# Minibinder variants against exodeoxyribonuclease VII small subunit

The target is the exodeoxyribonuclease VII small subunit from Flavobacteriales.

Target sequence: MTPPNLDSTDIPEKFDDALAELRQLMQVLEGEDISIDTLTQSIRRASILLKHCQKQLQATEEEVKTLIQELGMTAGEESAEGAQD

Starting binder: SPEDRRREELVGEALEMAAELRKEIEEKLAKGPSPSLEKFLSIVLEHAELVKKMRANKFSPELFEVVLAIFRRVRKKVRAQ

Folding the sequences together gives this model.
Amino acid sequence: MTPPNLDSTDIPEKFDDALAELRQLMQVLEGEDISIDTLTQSIRRASILLKHCQKQLQATEEEVKTLIQELGMTAGEESAEGAQD
Amino acid sequence: SPEDRRREELVGEALEMAAELRKEIEEKLAKGPSPSLEKFLSIVLEHAELVKKMRANKFSPELFEVVLAIFRRVRKKVRAQ
């Protein structure tokens, strides 16, 4: 059992936590009575989180690309063969 | 899929709004320097590129709504100047 760590708000370790924060930021961006300072801070935070999510997904894409090269696969293999099953 | 179709619609809206904002900001900057407009231009260009990367990684449609919300707020600020 890992105790909660409340001391960091930079970039969430988990992809799902970043998504949850982005949903909260969406509510701020769509709300009324938002100040210029809050808007700028919200944009900065949203940009950081979105770029982090992109880097995580890009890393997964590199893994898939490597697997495709190792297996010698081409996109044509799935367009296939017609009757399967 | 409906999700893939919604993603493409939101990407199109975001990139179109970014292009319109870029044009509006650049036209205003041609009439005189403005540090705030230059900041907004940088924000618009940065997030237009981010939208393309988010599309390539098949982000859920709701995350493109975040970028659209950013662009709508920047547009309101730009047009108030």
């Amino acid at each position: 059992m890992t105790p909660p760590n409340l001391d960091s708000t930079d970039i969430p370790e988990k992809f799902d936590d970043a998504l949850a924060e982005l949903r909260q930021l969406m509510q701020v961006l769509e709300g009324e009575d938002i100040s210029i300072d809050t808007l700028t801070q919200s944009i900065r935070r949203a940009s950081i989180l979105l770029k982090h999510c992109q880097k995580q997904l890009q890393a997964t894409e590199e893994e898939v690309k490597t697997l495709i090269q190792e297996l010698g696969m081409t996109a044509g293999e799935e367009s296939a063969e017609g009757a399967q099953d | 899929s409906p999700e893939d179709r919604r993603r493409e619609e939101l990407v199109g809206e975001a990139l179109e709004m970014a292009a319109e904002l870029r044009k509006e900001i650049e036209e205003k900057l041609a009439k005189g320097p403005s540090p705030s407009l230059e900041k907004f231009l940088s924000i618009v260009l940065e997030h237009a590129e981010l939208v393309k990367k988010m599309r390539a990684n098949k982000f859920s449609p709701e995350l493109f709504e975040v970028v659209l919300a950013i662009f709508r707020r920047v547009r309101k600020k730009v047009r108030a100047q």

All structures and changes in binding described here are computed predictions, not measurements.

## 1. L63M

Binder L63, on helix 3, rests against target L19 and L22. The L63M variant is predicted to bind about as well as the starting binder, which remains the working design, the base for further edits. The methionine cannot be placed reliably, but exchanging one nonpolar side chain for another of similar size is plausibly easy to tolerate.

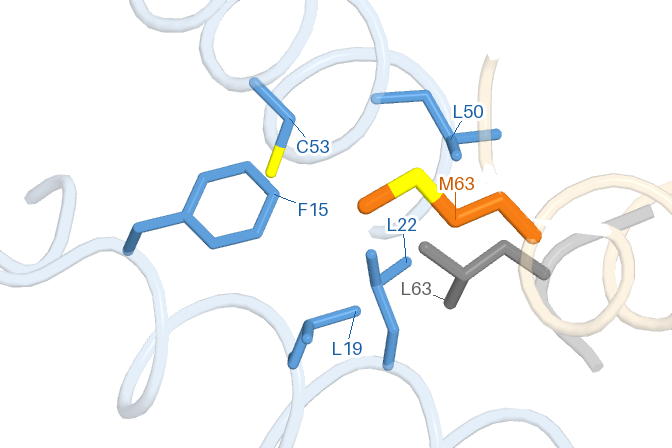
Binder L63M near target F15, L19, L22, L50 and C53, with the old side chain in gray, the new one in orange and target residues in blue. These views use one predicted model apiece and draw its polar contacts as dashes; the text counts only contacts that most of the models share.

## 2. I43L, E46R, F59I

Binder I43 grazes the target's own I43. Binder E46 hydrogen-bonds to target S47 and forms a salt bridge with K51, while binder loop residue F59 lies against target C53, Q54 and L57.

The likely effect of these edits is that binding gets weaker, so they are dropped. No dependable model of the complex emerges. Arginine may repel target K51, and isoleucine offers less surface than the phenyl ring, but the effects cannot be separated.

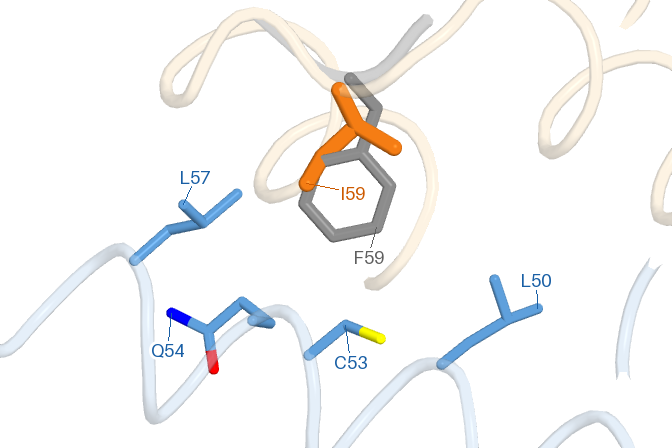
Binder F59I, laid onto the earlier design's pose, with target L50, C53, Q54 and L57.

## 3. S42E, L63A, A69V

Binder S42 has no consistent partner, binder L63 touches target L19 and L22, and binder A69 sits against target L29 and E30. In predicted binding, the advantage goes to the working design. The variant's contacts are uncertain. Alanine at 63 could leave a hydrophobic gap, or the branched valine could crowd its neighbors.

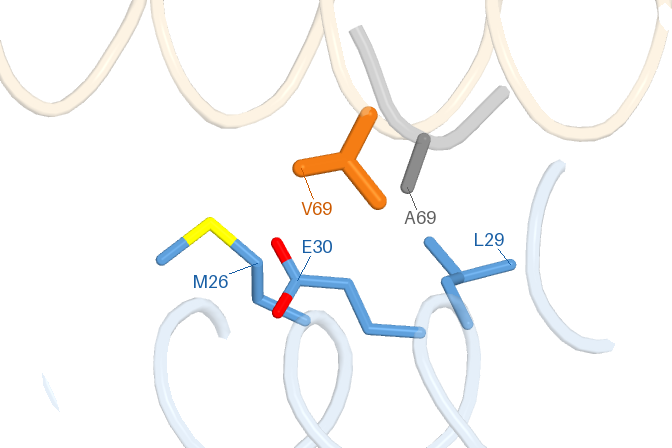
Binder A69V with target M26, L29 and E30.

## 4. F59I, A69Y, K77M

Binder F59 covers target C53, Q54 and L57, binder A69 meets target L29 and E30, and binder K77 leans on target I36. The variant's predicted affinity is lower than that of the working design, and its placement is unresolved. F59I appears in both this design and design 2, which hints that the ring matters, although the bulky tyrosine or the loss of lysine could also be responsible.

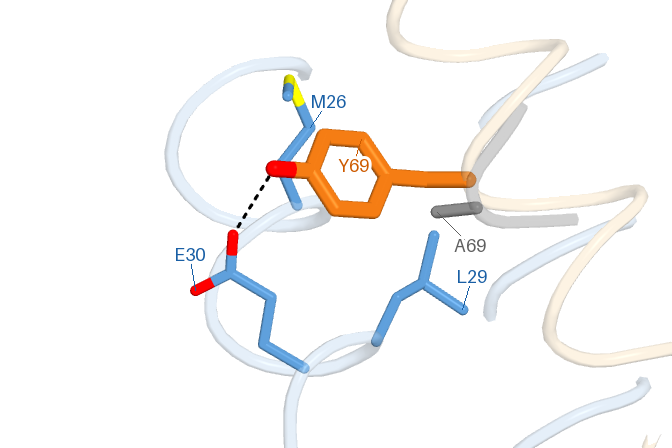
Binder A69Y with target M26, L29 and E30.

## 5. M54I

Binder M54, on helix 2, contacts target L50. The complex bearing M54I is likely no tighter or looser than with the working design, so methionine stays.

Isoleucine touches target Q54 instead. Other contacts shift too: binder N57 gains a hydrogen bond to target E61, and binder L63 takes over from F59 against target C53. The gains and losses may roughly cancel.

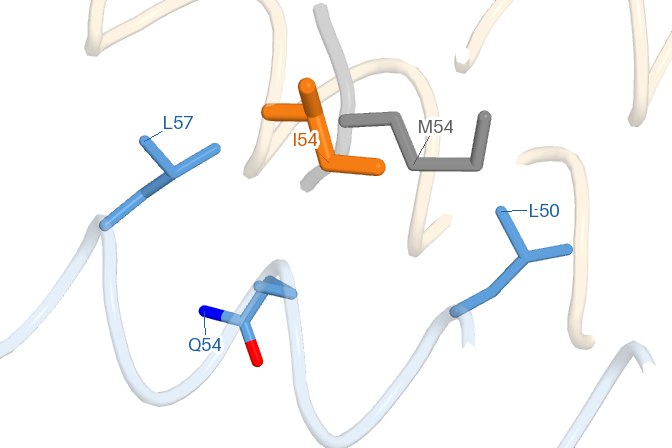
Binder M54I with target L50, Q54 and L57.

## 6. R72P

Binder R72, within helix 3, forms a salt bridge with target E30. The R72P variant is predicted to be a weaker binder than the working design. Its bound structure is unclear, but proline cannot pair with the glutamate and lacks the backbone NH used in helical hydrogen bonding. Either the lost charge or a distorted helix could account for the result.

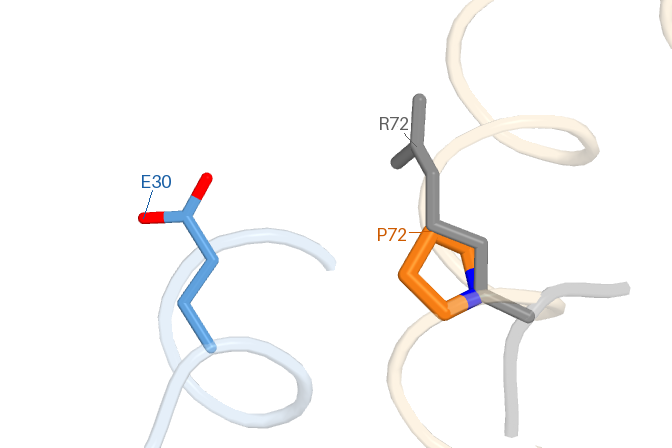
Binder R72P with target E30.

## 7. N57M, E65Y, R72S

Binder N57 touches target L57, binder E65 brushes target M26, and binder R72 pairs with target E30. The expected effect of the three edits is weaker binding, and none is kept. The new side chains have no trustworthy positions. As in design 6, the arginine's charge is gone, which is a possible shared cause.

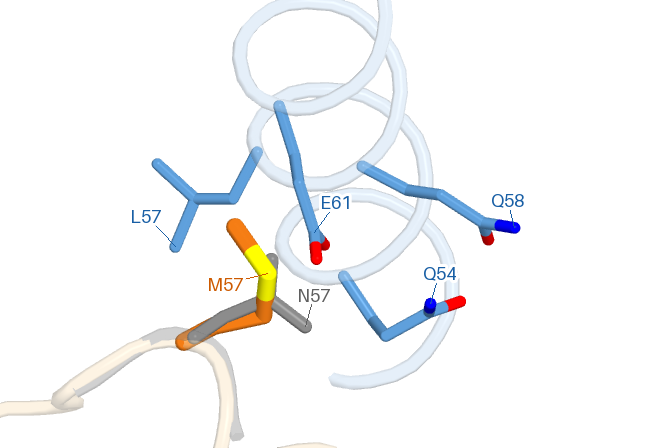
Binder N57M, laid onto the earlier design's pose, with target Q54, L57, Q58 and E61.

## 8. R73Q

Binder R73, on helix 3, hydrogen-bonds to the backbone of target L29 and G31, where a helix gives way to a loop, and lies against target I34 and L39. Comparing R73Q with the working design, predicted binding favors the variant, which becomes the new working design.

Glutamine keeps all these interactions and also nestles against target L29. Elsewhere, binder N57 eases away from target L57, and binder A69 from target L29. The shorter, neutral amide may suit a site that offers backbone hydrogen bonds amid nonpolar side chains.

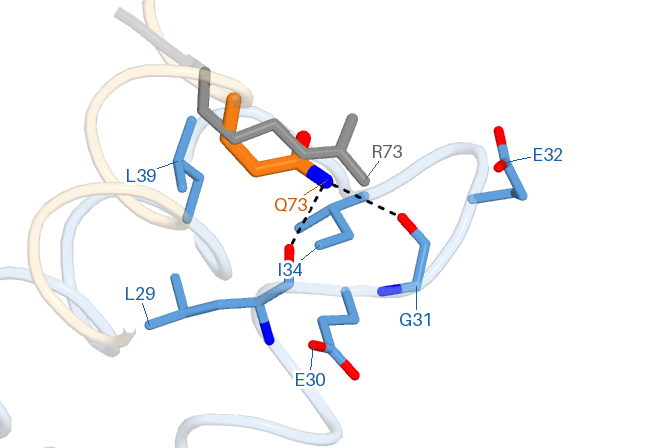
Binder R73Q with target L29, E30, G31, E32, I34 and L39.

## 9. H47S

Binder H47, on helix 2, makes only light contact with target I43 and S47. The H47S variant's computed affinity is lower than the working design's, so histidine stays.

The serine skims only target I43. Binder K39 and F40 pick up target I36 as binder K77 loses it, and the salt bridge from binder E46 to target K51 disappears. Histidine's bulk may help hold helix 2 in a position that allows that bridge.

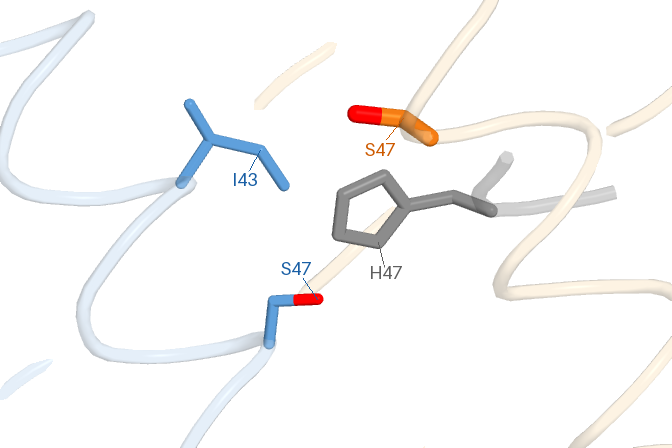
Binder H47S with target I43 and S47.

## 10. N57G, F59V, Q73M

Binder N57 now only grazes target Q54, L57, Q58 and E61. Binder F59 rests on target C53, Q54 and L57, and binder Q73 bonds to the backbone of target L29 and G31. The edited complex is predicted to be about as tight as with the working design, which is retained.

Glycine keeps a faint contact with target E61, valine loses target C53, and methionine lies on target I34 and L39 without the hydrogen bonds. New packing may compensate, from binder M54 on target Q54 and binder V66 on target L22 and L50.

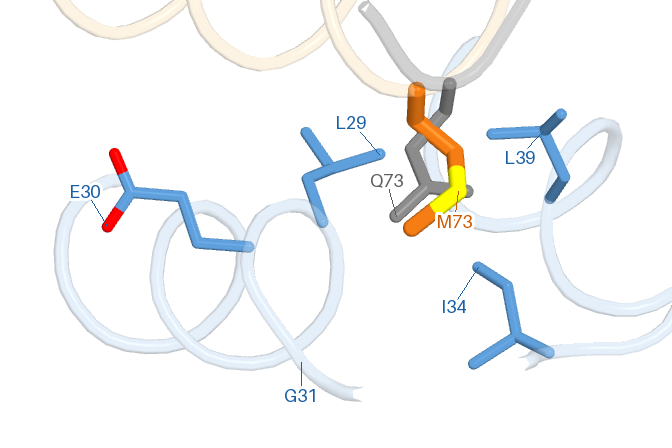
Binder Q73M with target L29, E30, G31, I34 and L39.

## 11. E46L

Binder E46, on helix 2, forms a salt bridge with target K51. The E46L variant is predicted to be a far weaker binder than the working design. No reliable bound arrangement is found. Leucine leaves the lysine without its charged partner, and since this edit comes alone, it is good evidence that the glutamate matters.

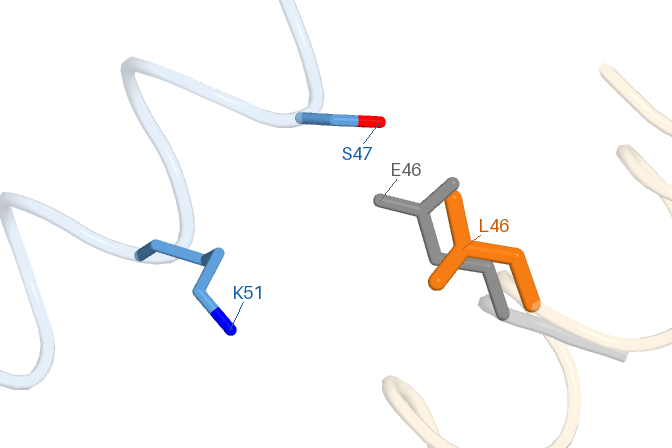
Binder E46L with target S47 and K51.

## 12. V74K

Binder V74, on helix 3, just reaches target L39 and I43. The likely effect of V74K is that binding gets much weaker, and valine stays. The lysine's contacts cannot be assigned, but a long, charged side chain probably fits poorly beside these hydrophobic residues. It might also disturb the binder's own fold.

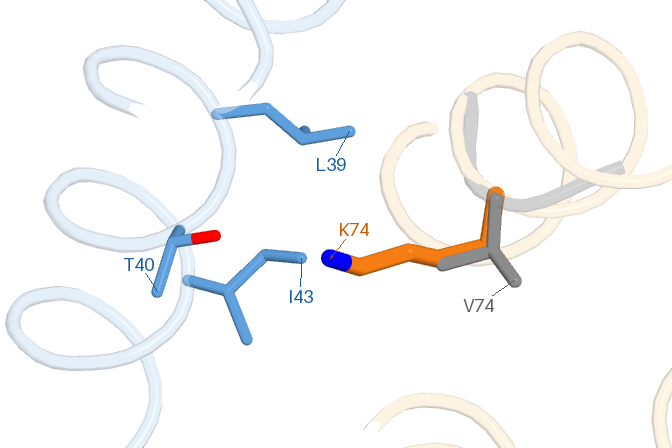
Binder V74K, laid onto the earlier design's pose, with target L39, T40 and I43.

## 13. F40I, I70V, K76L

Binder F40 brushes target L39, binder I70 sits against target L29 and I43, and binder K76 forms a salt bridge with target E32. Against this variant, the working design has a large advantage in predicted binding. The model gives no firm placement. Two hydrophobic side chains shrink and a charge pair is removed, and any of these could contribute.

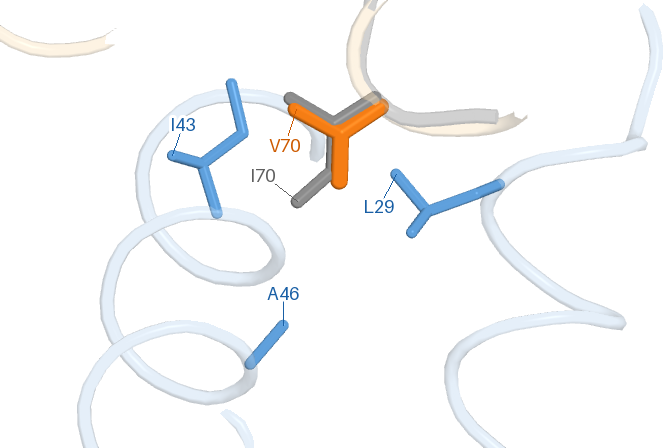
Binder I70V with target L29, I43 and A46.

## 14. E62D, V66S, I70W

Along helix 3, binder E62 pairs with target R23, binder V66 touches target M26, and binder I70 meets target L29 and I43. The variant's modelled affinity is far below that of the working design, and its geometry is uncertain. Aspartate shortens the reach to the arginine, serine puts a polar group on a nonpolar patch, and tryptophan may be too large. Their separate costs are unknown.

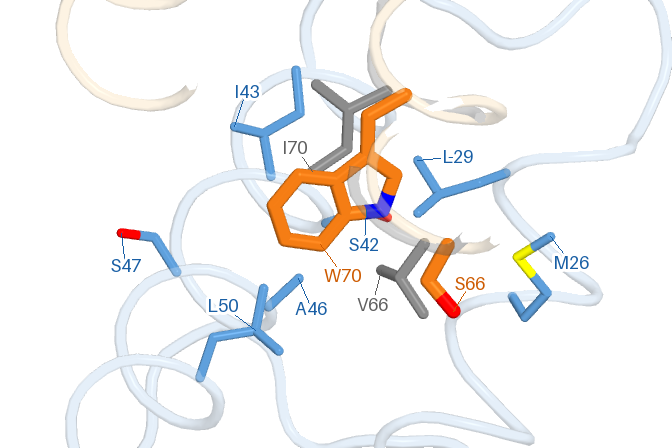
Binder I70W and V66S, laid onto the earlier design's pose, with target residues including M26, L29, I43 and L50.

## 15. L63A, Q73R, K77Q

Binder L63 now contacts target L19 and L50, and binder Q73 bonds to the backbone of target L29 and G31. Binder K77 bonds to the backbone of target I34 while lying along I36 and L39.

The complex bearing these edits is likely much looser than with the working design. Its contacts are unresolved. Q73R undoes the favorable edit of design 8, while L63A removes hydrophobic bulk and K77Q removes length and charge, so the costs may add up.

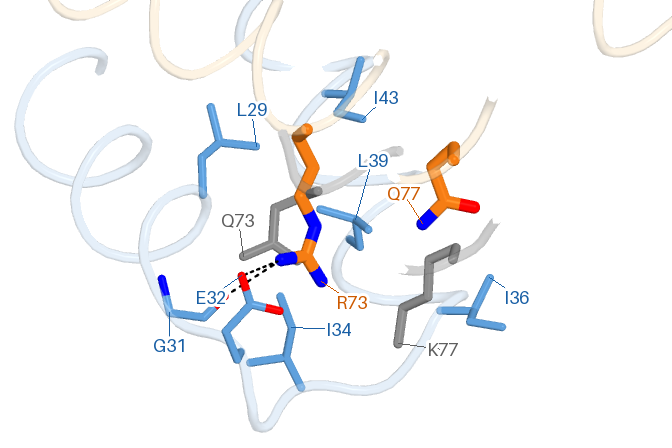
Binder Q73R and K77Q with target residues including L29, G31, I34, I36 and L39.

## 16. I43F, E46D, K77L

Binder I43 presses on target I43, binder E46 pairs with target K51, and binder K77 engages target I34, I36 and L39. This variant is expected to bind far more weakly than the working design, and it has no well-defined position on the target. Aspartate keeps the charge but may fall short of target K51, leucine cannot make lysine's hydrogen bond, and phenylalanine may crowd the interface.

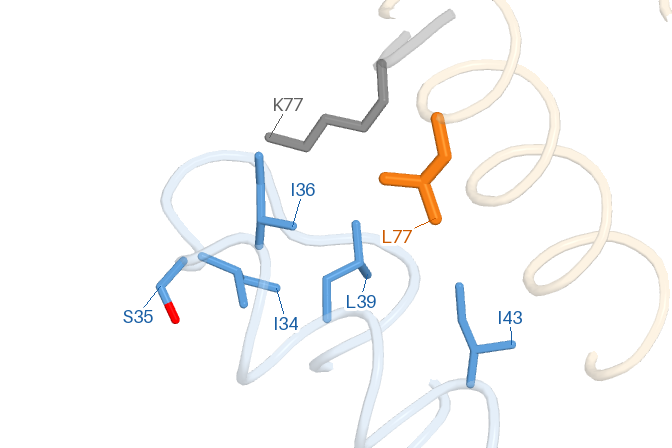
Binder K77L with target I34, S35, I36, L39 and I43.

## 17. H47F, E62D, I70M

Binder H47 grazes target I43 and S47, binder E62 forms a salt bridge with target R23, and binder I70 contacts target L29 and I43. The predicted effect of the edits is much weaker binding, so all are dropped.

Phenylalanine settles against target I43 and S47, and methionine adds target A46 to isoleucine's partners. Aspartate, however, hardly reaches target R23 and makes no salt bridge. That loss may outweigh the added packing, or the new side chains may fit with strain.

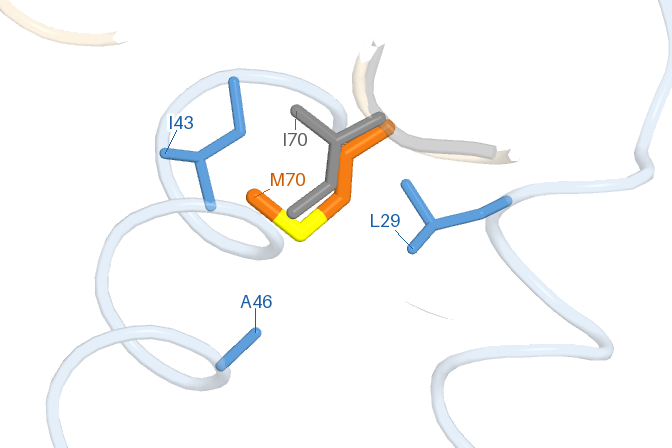
Binder I70M with target L29, I43 and A46.

## 18. S36L, N57V, L63M

Binder S36 makes no lasting contact, binder N57 skims target Q54, L57, Q58 and E61, and binder L63 touches target L19 and L50. In predicted binding, the variant holds a large advantage over the working design, and all three edits are carried forward.

Binder L36 reaches target I36, binder V57 sits against target L57 and Q58, and binder M63 spans target L19, L22 and L50. Extra nonpolar contact toward both ends of helix 2 is a plausible reason. L63M alone makes little difference in design 1, but that binder lacks Q73, so the credit stays with the combination.

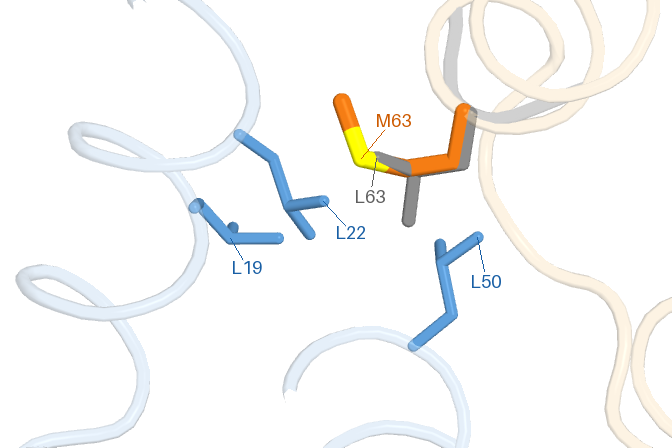
Binder L63M with target L19, L22 and L50.

## 19. M63L, V66I, Q73K

Binder M63 covers target L19, L22 and L50, and binder V66 touches target M26. Binder Q73 bonds to the target backbone while resting on L29, I34 and L39. The variant's predicted affinity is lower than the working design's, and the edits are not kept.

Leucine gives up target L22, which the new isoleucine picks up. Lysine preserves the backbone hydrogen bonds but loses the packing against target L29, and binder M54 leaves target L50. Together these changes may make a poorer fit.

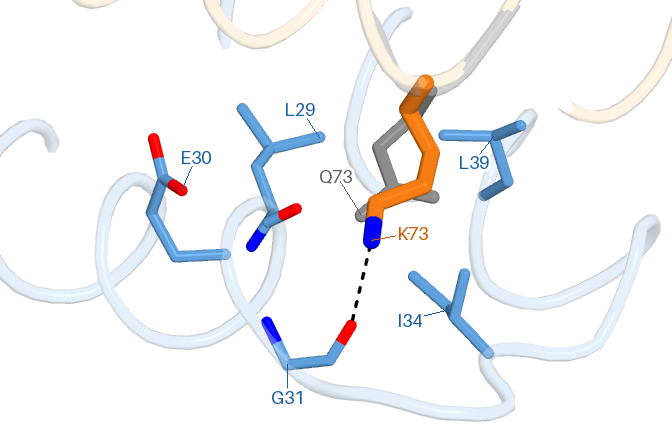
Binder Q73K with target L29, E30, G31, I34 and L39.

## The final design

Design 18 is the best overall. It carries S36L, N57V, L63M and R73Q, and is predicted to bind far more strongly than the starting binder, with a confidently modelled interface.

Final binder: SPEDRRREELVGEALEMAAELRKEIEEKLAKGPSPLLEKFLSIVLEHAELVKKMRAVKFSPEMFEVVLAIFRQVRKKVRAQ

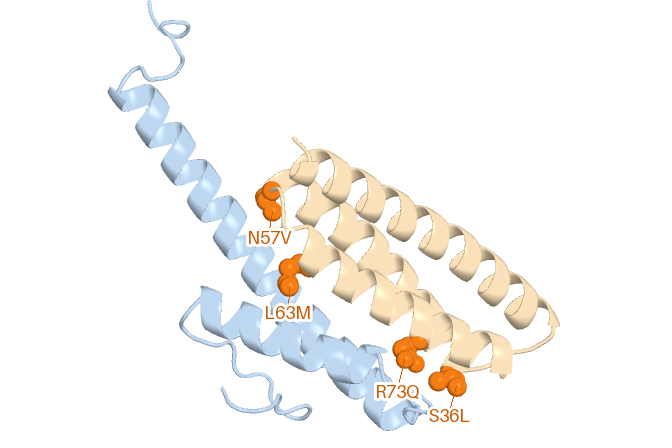
The whole final complex, with the target in pale blue, the binder in pale orange and side chains that differ from the start as orange spheres.

## What this target wants from a binder

The predictions favor a broad hydrophobic face across binder helices 2 and 3. On helix 3, M63, V66 and I70 cover target L19, L22, M26, L29, I43 and L50. On helix 2, binder I43, L50 and M54 meet target I43 and L50, while F59 in the binder's loop covers target C53, Q54 and L57. Leucine at 36 and valine at 57 extend this face and are favored in combination with M63.

The preferred polar residues on the binder are glutamate at 46, facing target S47 and K51, and glutamine rather than arginine at 73, facing the backbone of target L29 and G31. Methionine at 73 is tolerated in one combination, so those hydrogen bonds may be replaceable. The predictions also lean toward keeping binder E62 for target R23, K77 for the target I34 backbone, and R72, though their evidence comes from combined edits or a proline.

Single edits argue against leucine at binder position 46, serine at 47, proline at 72 and lysine at 74. Combined edits suggest, less firmly, avoiding aspartate at 46 or 62, alanine at 63 and replacements for I70. Even lightly contacting positions can matter to predicted binding, and extra packing does not guarantee a gain when a salt bridge is lost along with it.